Redesigning an antibody against a DUF3861 protein

The target is a DUF3861 domain-containing protein from Rheinheimera sp.

Target sequence: MQHHYRVQLQKLDDSAAVLQFDCQNHDDIFAILARSQGKLKLTETEHQALIVGLKLFSEVMMQHRKEELFKEFQPHFKQFIGHLKRTVRGSGPEVSE

Starting antibody Fv, with heavy chain (HC) and light chain (LC) each numbered sequentially: VH: QVQLRESGPGLVKPSQTLSLTCTVSGDSITNKKYAWNWIRQRPGRGLEWIGYIFSYGITNYNPSLRSRIAISLETAKNQLSLRLSSVSAADTAIYYCARTRGYLISGQVHLAIDFWGQGTLVTVSS VL: DIQMTQSPSSLSASVGDRVTITCRASHNISSSLNWYQQKPGKAPKLLIYAADNLQSGVPSRFSGSGSRTDFTLTISSLQPEDFAAYYCQQGLLFPWTFGQGTRLEIK

This is the structural model for those sequences.
């Protein structure tokens, strides 16, 4: 199932620096944010930046995984994601940050 | 005070490419505070935003025109340009270039078009 | 795309009248709503930004209000130079879109 997103990056100053693009992801990123909330030793904004950044990056990498830019990094990314998932599961509701 | 002036041919034949230039004075088009727009107004109709470009060369285009638009900066002349390909009579309009700035209010940024050029009429006719 | 609908499409009024023009967005645009004035044969001019902020150099008889989807431009005491077309515009999401305009005429 493809989820469709609109991403807007806006600089928080008095400039007109805005980028908008549409993208797809096979994951519901909001569901992932909810499941992982409070499970990492991160601030709320760090957690949001990490999860959103990972999902946007991984979707692009997955579509190009055989290409020179990505092919040698993919095993390392898989290891990191595995560690992240274990940390989220192992943290449970009672783990203090 | 910033001033914008559009220039280009007033008459373009169908299927050709419309090319316009906007000359900016009183400010630099590389000023990181601003984005530079093209907007058109077709006869008897309202305003239609075509797209904008800011100092890094990053563009945002109206999807209805995206396949036919190119907006670019010509920094040596302090100019921006619009190229609209494969024109038809439906592209007859007054074309404006315009400046956008941001306003940071209570932690939110609001964009507005604070200065407009005088406009130039482009007629598409065989 | 976010549709912007203005009401009324045209309006006749006399000098000294209080005039109200409304603008409705099809989606919540928070306060990202701008108003422009366009006199015949001239380029548009920014009046109000971010729903209710008066642009520098614009007379204080102009004011804006509203949020989310419903917005209002008010001219408290109409002057001869105010007979023009007025456009609202949402600046939240690309493509930026304008209302169809309101033509304000001499009664």
């Amino acid at each position: 199932m493809q989820h469709h997103y609109r991403v807007q990056l806006q600089k928080l100053d008095d400039s007109a620096a805005v980028l908008q693009f549409d993208c797809q992801n096979h994951d519901d990123i909001f569901a992932i944010l909810a499941r992982s909330q409070g499970k990492l030793k991160l601030t709320e904004t760090e957690h949001q930046a990490l999860i959103v950044g990972l999902k946007l990056f991984s979707e692009v990498m997955m579509q190009h995984r055989k290409e020179e830019l990505f092919k040698e990094f993919q095993p390392h990314f898989k290891q990191f994601i595995g560690h992240l998932k274990r940390t989220v599961r192992g943290s449970g509701p009672e783990v203090s940050e | 005070q910033v001033q914008l002036r559009e220039s280009g041919p007033g008459l373009v034949k169908p299927s050709q490419t419309l090319s316009l230039t906007c000359t900016v004075s009183g400010d630099s088009i590389t000023n990181k505070k601003y984005a530079w727009n093209w907007i058109r107004q077709r006869p008897g109709r309202g305003l239609e935003w075509i797209g904008y470009i800011f100092s890094y060369g990053i563009t945002n285009y109206n999807p209805s025109l995206r396949s036919r638009i190119a907006i670019s900066l010509e920094t040596a002349k302090n100019q921006l340009s619009l190229r609209l390909s494969s024109v038809s009579a439906a592209d007859t309009a007054i074309y404006y270039c315009a400046r956008t700035r941001g306003y940071l209010i209570s932690g939110q940024v609001h964009l507005a078009i604070d200065f407009w050029g005088q406009g130039t009429l482009v007629t598409v006719s065989s | 795309d976010i549709q912007m609908t203005q009401s009324p499409s045209s309006l006749s009024a006399s000098v000294g009248d209080r005039v109200t023009i409304t603008c409705r967005a099809s989606h919540n645009i928070s306060s990202s709503l701008n108003w422009y004035q366009q006199k015949p044969g001239k380029a548009p001019k920014l009046l109000i930004y971010a729903a209710d902020n008066l642009q520098s150099g614009v007379p204080s008889r102009f004011s804006g209000s509203g949020s989310r989807t419903d917005f209002t431009l008010t001219i408290s005491s109409l002057q001869p130079e105010d007979f023009a077309a007025y456009y609202c515009q949402q600046g939240l999401l690309f493509p930026w879109t304008f209302g169809q305009g309101t033509r304000l005429e001499i009664k």

All structures and binding outcomes here are model predictions, and none has been measured.

What does HC F54R, in CDR-H2, do to the starting design, our first reference?

Result: Predicted affinity is lower. HC Phe54 rests against target Ala17 and Val18, whereas the mutant cannot be placed reliably. A long, charged arginine may suit this nonpolar patch poorly.

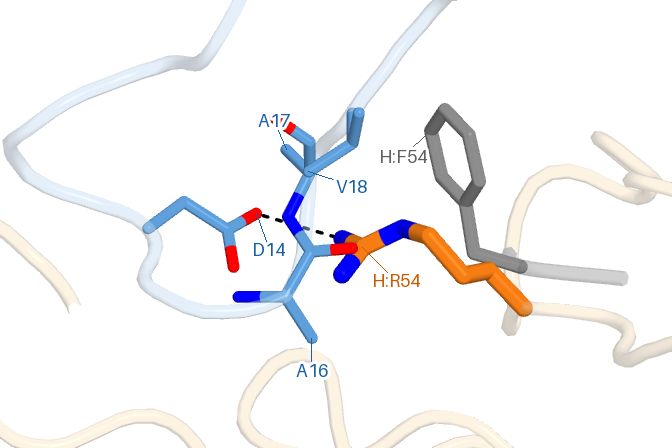
HC F54R near target Asp14, Ala16, Ala17 and Val18, with the old side chain gray, the new one orange and the target blue. The close-ups each come from a single predicted structure, whose polar contacts are dashed; only those that persist from model to model count as bonds in the text.

How does LC F94Y, in CDR-L3, fare?

Result: The calculation disfavors it. LC Phe94 lies against target Val18 and Gln20, and its backbone hydrogen-bonds to Gln20. With tyrosine the binding arrangement is uncertain, perhaps because the added hydroxyl is hard to accommodate.

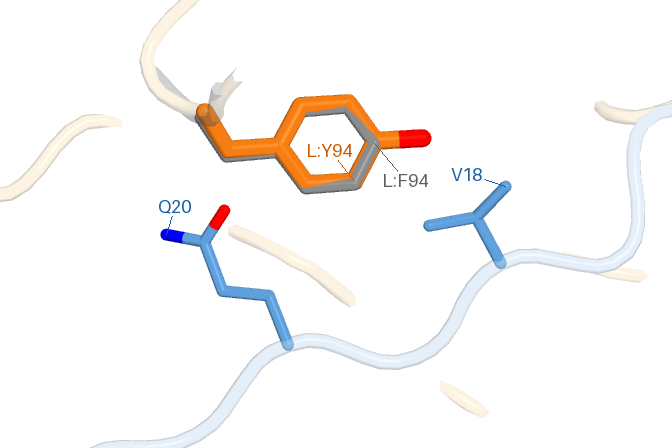
LC F94Y with target Val18 and Gln20.

What happens with HC Y34H in CDR-H1 plus HC Y52M in CDR-H2?

Result: Predicted affinity is about unchanged. Either residue at HC 34 only grazes target Ala16. HC Met52 gives up tyrosine's hydrogen bond to the Ala16 backbone and just brushes Val18, while HC Lys33 gains contact with target Ser15. That bond seems dispensable in this setting.

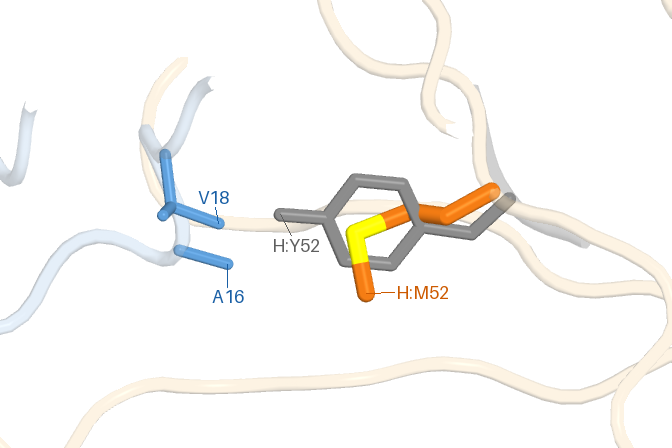
HC Y52M with target Ala16 and Val18.

What about HC L104I, in CDR-H3?

Result: The calculation has no real preference. HC Leu104 leans on target Asp13, and isoleucine reaches Asp14 too. More hydrocarbon contact with these acidic residues apparently adds little.

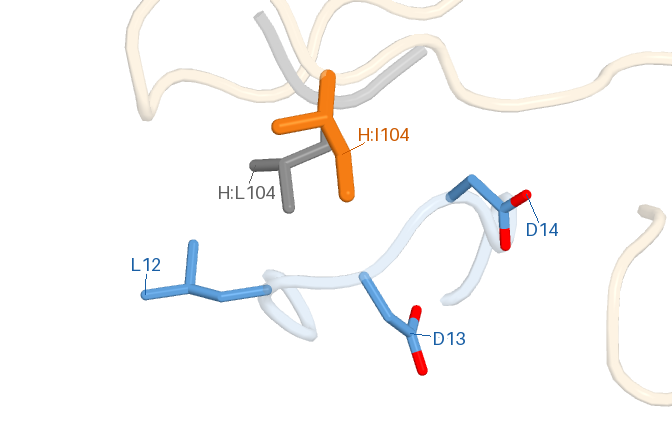
HC L104I with target Leu12, Asp13 and Asp14.

How does HC V109T, in CDR-H3, compare?

Result: The mutant is predicted to bind more tightly and becomes the reference. HC Val109 sits against target Gln10 and Leu12. Threonine is similar in shape but carries a hydroxyl, which hydrogen-bonds to the backbone of target Lys11 and Asp13, while its own backbone bonds to Gln10. Satisfying the loop's exposed backbone probably explains the gain.

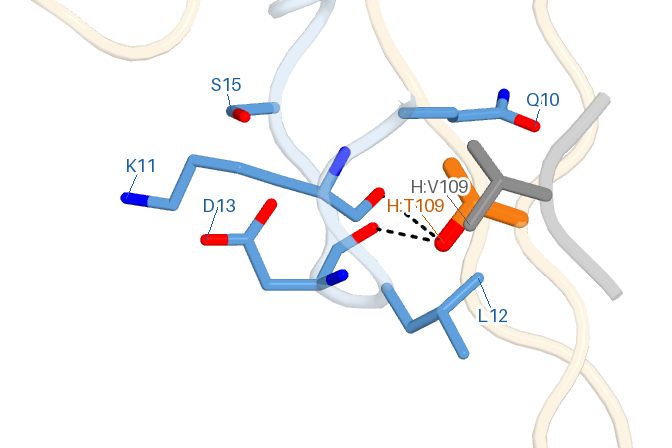
HC V109T with target Gln10, Lys11, Leu12, Asp13 and Ser15.

What comes of combining HC Y52W in CDR-H2 with HC L104K in CDR-H3?

Result: Predicted affinity is lower. In the reference, HC Tyr52 bonds to the target Ala16 backbone and HC Leu104 touches Asp13. The mutant has no dependable modelled arrangement, so although lysine might seem a natural partner for aspartate, neither swap can be judged separately.

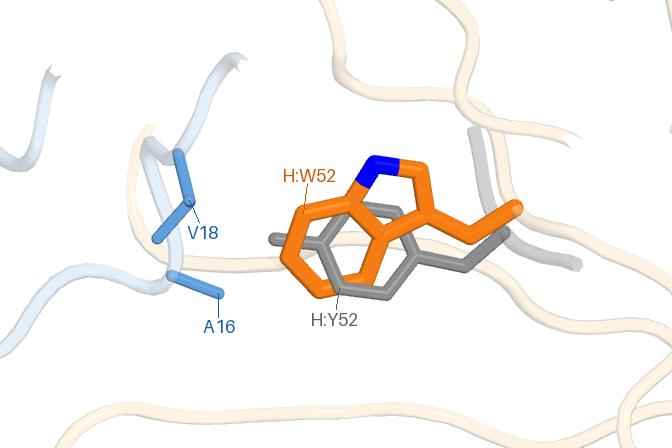
HC Y52W with target Ala16 and Val18.

What does HC K33Y, in CDR-H1, do?

Result: This mutant is predicted to bind more weakly. HC Tyr33 keeps the backbone-to-backbone hydrogen bond with target Ala16 and settles against Ser15, but loses lysine's salt bridge to Asp14. The new contact seems a poor substitute for the charge pair.

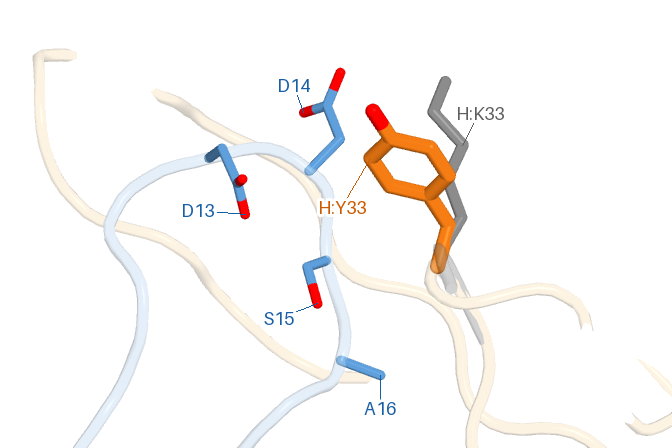
HC K33Y with target Asp13, Asp14, Ser15 and Ala16.

How do HC N60F in CDR-H2 and HC T109V in CDR-H3 fare together?

Result: The pair is disfavored by the calculation. HC Asn60 hydrogen-bonds to the backbone of target Val18 and Gln20, and HC Thr109 to that of Lys11 and Asp13. Neither new side chain can do this, and the mutant's placement is uncertain. Restoring valine undoes an earlier gain, so the phenylalanine's share is unknown.

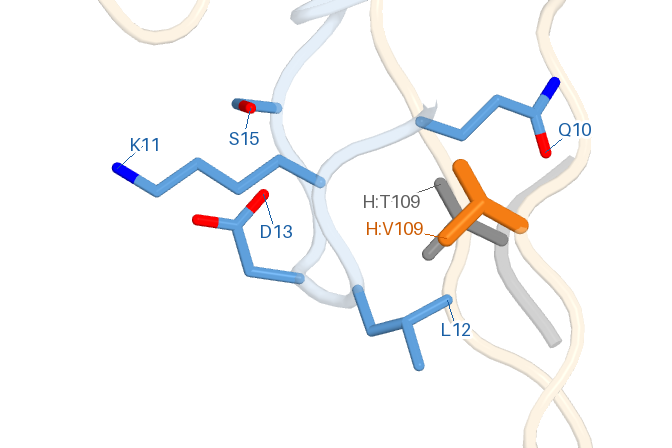
HC T109V with target Gln10, Lys11, Leu12, Asp13 and Ser15.

What about HC K33S, in CDR-H1?

Result: Predicted affinity is lower. The backbone bond to target Ala16 survives, but the Asp14 salt bridge goes. HC Thr109 gains contact with target Asp13, and HC Leu111 leaves Val18. Since both a large and a small neutral residue lose ground, the charge probably matters in this reference.

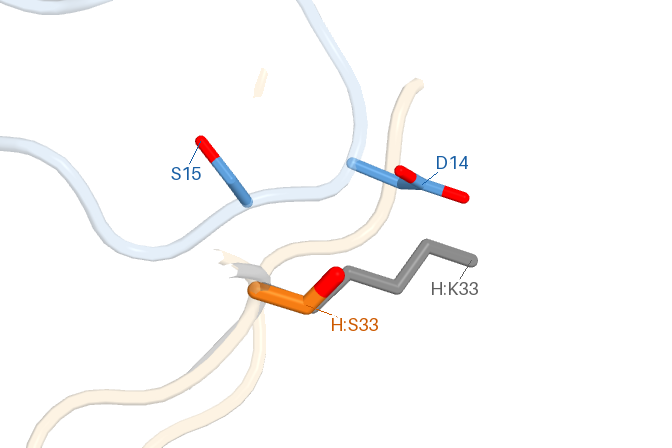
HC K33S with target Asp14 and Ser15.

What is the effect of HC L111Q, in CDR-H3?

Result: Predicted binding stays about level. Glutamine keeps leucine's contacts with target Ala16 and Val18 and adds a hydrogen bond to the Ser15 backbone. HC Tyr52 and HC Gly102 gain bonds to the backbone of target Val18 and Ser15, respectively, and HC Arg101 forms a salt bridge with Asp14. The contacts do not explain why no gain follows, and leucine stays.

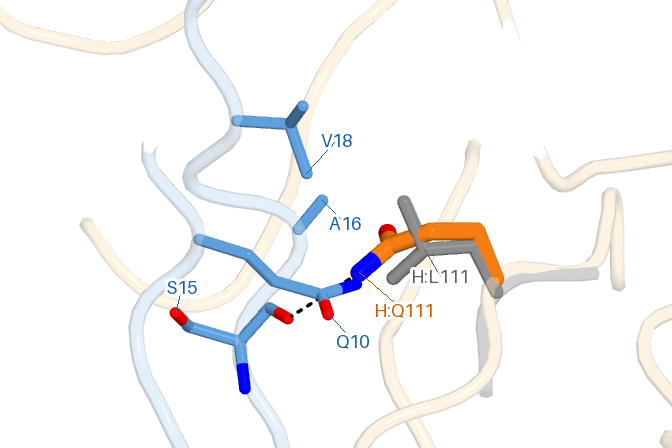
HC L111Q with target Gln10, Ser15, Ala16 and Val18.

What happens with HC R101H in CDR-H3 plus LC L92Y in CDR-L3?

Result: The mutant is predicted to bind more weakly. HC Arg101 only skims target Asp14 and Ala16, and LC Leu92 bonds to Gln8 through its backbone. The model cannot position the mutant with confidence, leaving the cause open.

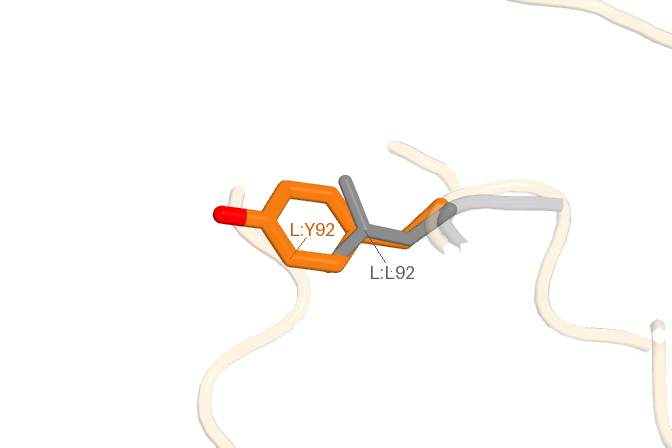
LC L92Y, with no target residue near enough to draw.

How does HC K32D in CDR-H1 with HC F54N in CDR-H2 compare?

Result: Predicted affinity is higher, and both swaps enter the reference. HC Lys32 hardly reaches target Ser15, but aspartate forms a salt bridge with Lys11, and its backbone bonds to Ser15 and the Ala16 backbone. HC Asn54 keeps phenylalanine's contact with target Ala17, though not with Ala16.

The neighbors shift too. HC Tyr52 bonds to the target Val18 backbone, and HC Tyr56 bonds to Lys11 and rests on Ala17. HC Lys33 and HC Asn60 lose their bonds to Ala16 and Val18, respectively, and HC Thr100 leaves Ala16. This mutant alone cannot divide the credit between the swaps.

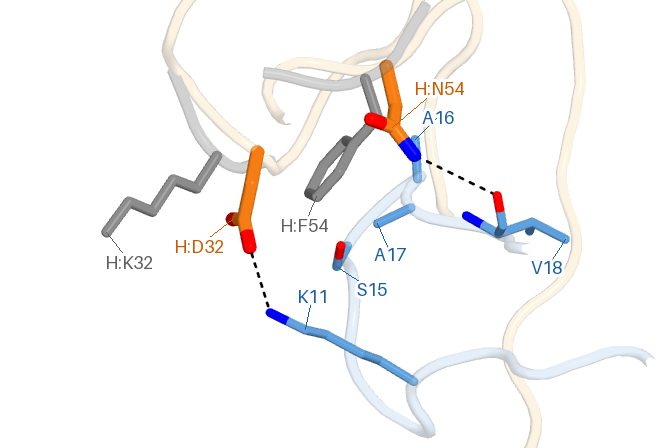
HC K32D and F54N with target Lys11, Ser15, Ala16, Ala17 and Val18.

What does the reverse swap HC D32K, in CDR-H1, do?

Result: Predicted affinity is far lower. The salt bridge to target Lys11 disappears along with this residue's bonds to Ser15 and Ala16, and lysine may even repel Lys11. HC Lys33 and Thr100 return to target Ala16, while HC Asn54 leaves Ala17. This isolates HC Asp32 as a major contributor, at least alongside Asn54.

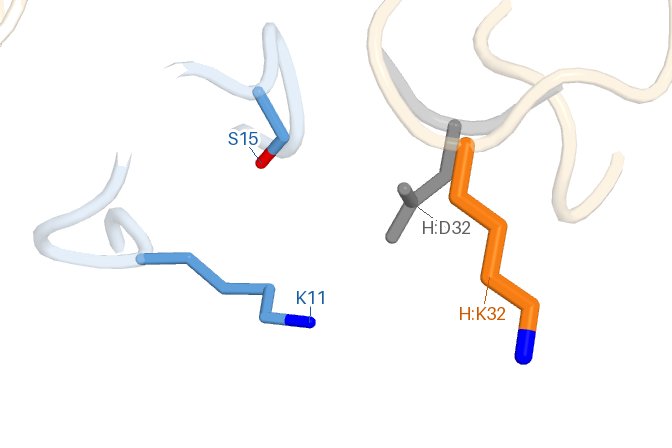
HC D32K with target Lys11 and Ser15.

What comes of pairing HC N60D in CDR-H2 with HC L104N in CDR-H3?

Result: The calculation favors this mutant, which becomes the reference. HC Asn104 trades leucine's contact with target Asp13 for a hydrogen bond from its own backbone to Asp14. HC Asp60 loses asparagine's bond to the target Gln20 backbone, HC Thr109 loses its bond to Lys11, and HC Lys33 eases away from Asp14. A polar residue at HC 104 may suit the acidic loop, but the contacts do not clearly explain the gain, and neither swap is tested alone.

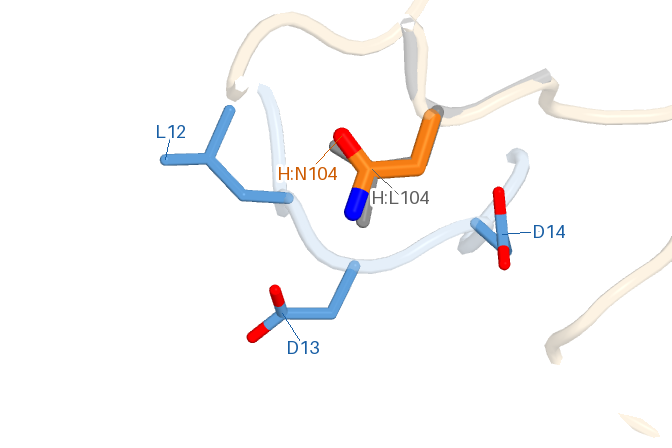
HC L104N with target Leu12, Asp13 and Asp14.

How does HC I29V, in CDR-H1, fare?

Result: Predicted affinity is essentially the same. Neither residue makes lasting contact with the target, which fits the indifference to one less carbon.

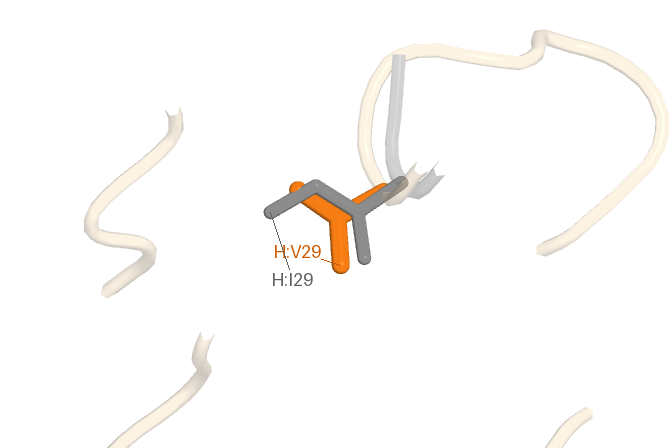
HC I29V, with no target residue near enough to draw.

What about HC D32E in CDR-H1 plus HC R101Q in CDR-H3?

Result: The mutant is predicted to bind more weakly. Glutamate keeps the salt bridge to target Lys11 but loses aspartate's side-chain and backbone bonds to Ser15 and its backbone bond to Ala16. HC Lys33, Ala35 and Thr100 engage Ala16 instead, and HC 101 only grazes it before and after. Aspartate's shorter reach probably matters as well as its charge, though R101Q may contribute.

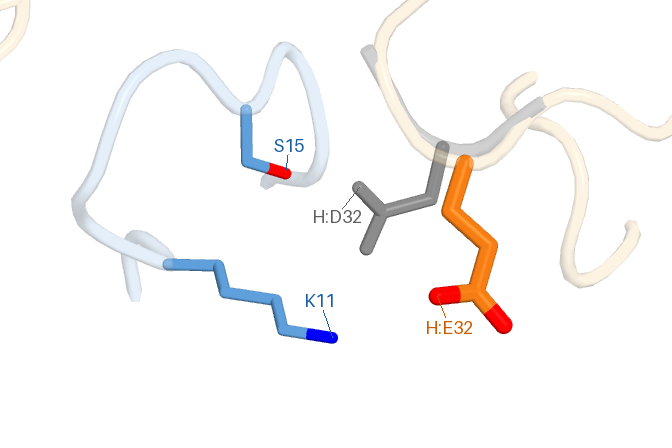
HC D32E with target Lys11 and Ser15.

What happens with HC K33M in CDR-H1 plus HC Y52I in CDR-H2?

Result: The calculation disfavors the pair. HC Lys33 now only brushes target Asp14, Ser15 and Ala16, as does methionine. HC Ile52 loses tyrosine's bonds to the Ala16 and Val18 backbone, and HC Asn54 slips off Ala17. Y52I is the likelier cause, but it is not isolated, and methionine at HC 52 is tolerated in an earlier pair.

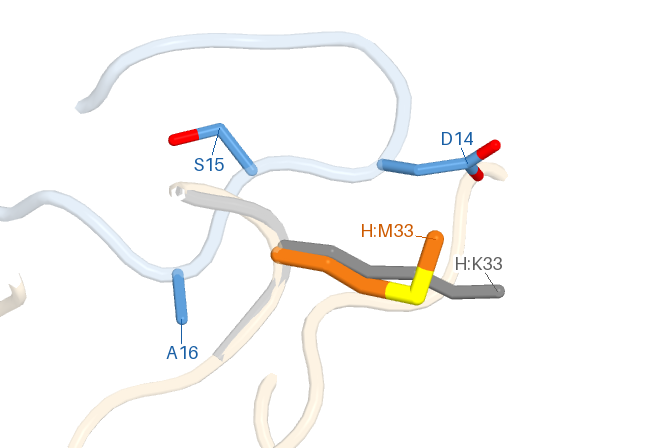
HC K33M with target Asp14, Ser15 and Ala16.

How do HC Y103R and HC A112S, both in CDR-H3, compare?

Result: Predicted binding hardly moves, so the reference stands. HC Arg103, like tyrosine, only skims target Asp14 and forms no salt bridge. HC 112 has no lasting target contact with either side chain.

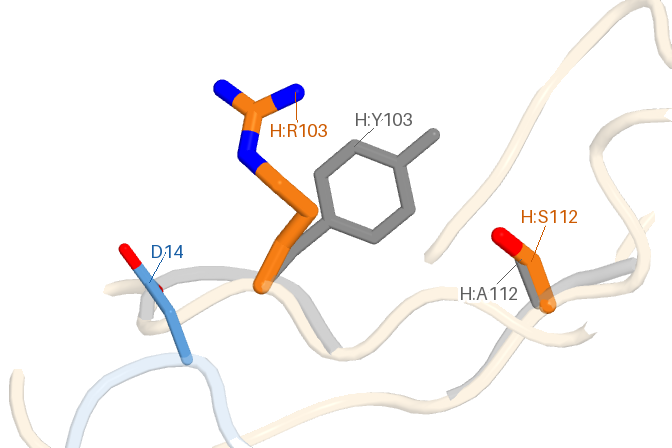
HC Y103R and A112S with target Asp14.

The best design carries HC K32D, F54N, N60D, L104N and V109T. Its predicted affinity is far higher than that of the start, and its modelled interface is moderately confident.

Best design: VH: QVQLRESGPGLVKPSQTLSLTCTVSGDSITNDKYAWNWIRQRPGRGLEWIGYINSYGITDYNPSLRSRIAISLETAKNQLSLRLSSVSAADTAIYYCARTRGYNISGQTHLAIDFWGQGTLVTVSS VL: DIQMTQSPSSLSASVGDRVTITCRASHNISSSLNWYQQKPGKAPKLLIYAADNLQSGVPSRFSGSGSRTDFTLTISSLQPEDFAAYYCQQGLLFPWTFGQGTRLEIK

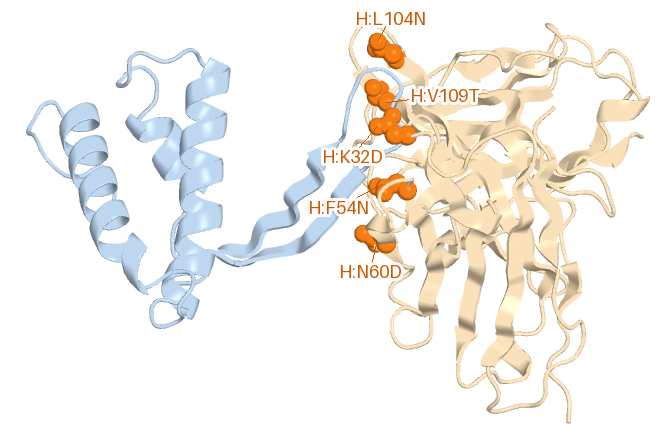
The whole final complex, with the target pale blue, the binder pale orange and side chains that differ from the start as orange spheres.

So what does this target want? The predictions favor short polar side chains that meet its Lys11 to Ala17 loop. The best-supported are aspartate at HC 32, pairing with target Lys11 and bonding to Ser15 and Ala16, and threonine at HC 109, bonding to the loop backbone. HC Asn54, Asp60 and Asn104 are supported only as parts of pairs.

Around these, the favored design keeps HC Tyr52 and Tyr56, whose hydroxyls reach the target backbone and Lys11, respectively. Nonpolar contact comes from HC Ile58 on target Leu19, HC Leu111 on Ala16 (where glutamine is also tolerated) and LC Phe94 on Val18 and Gln20. LC Leu92 adds a backbone bond to target Gln8.

The predictions argue against lysine at HC 32, arginine at HC 54, tyrosine at LC 94 and removing HC Lys33 while it pairs with target Asp14. Glutamate at HC 32 and tryptophan or isoleucine at HC 52 are suspect, though seen only in pairs. Extra contacts do not by themselves guarantee higher predicted affinity.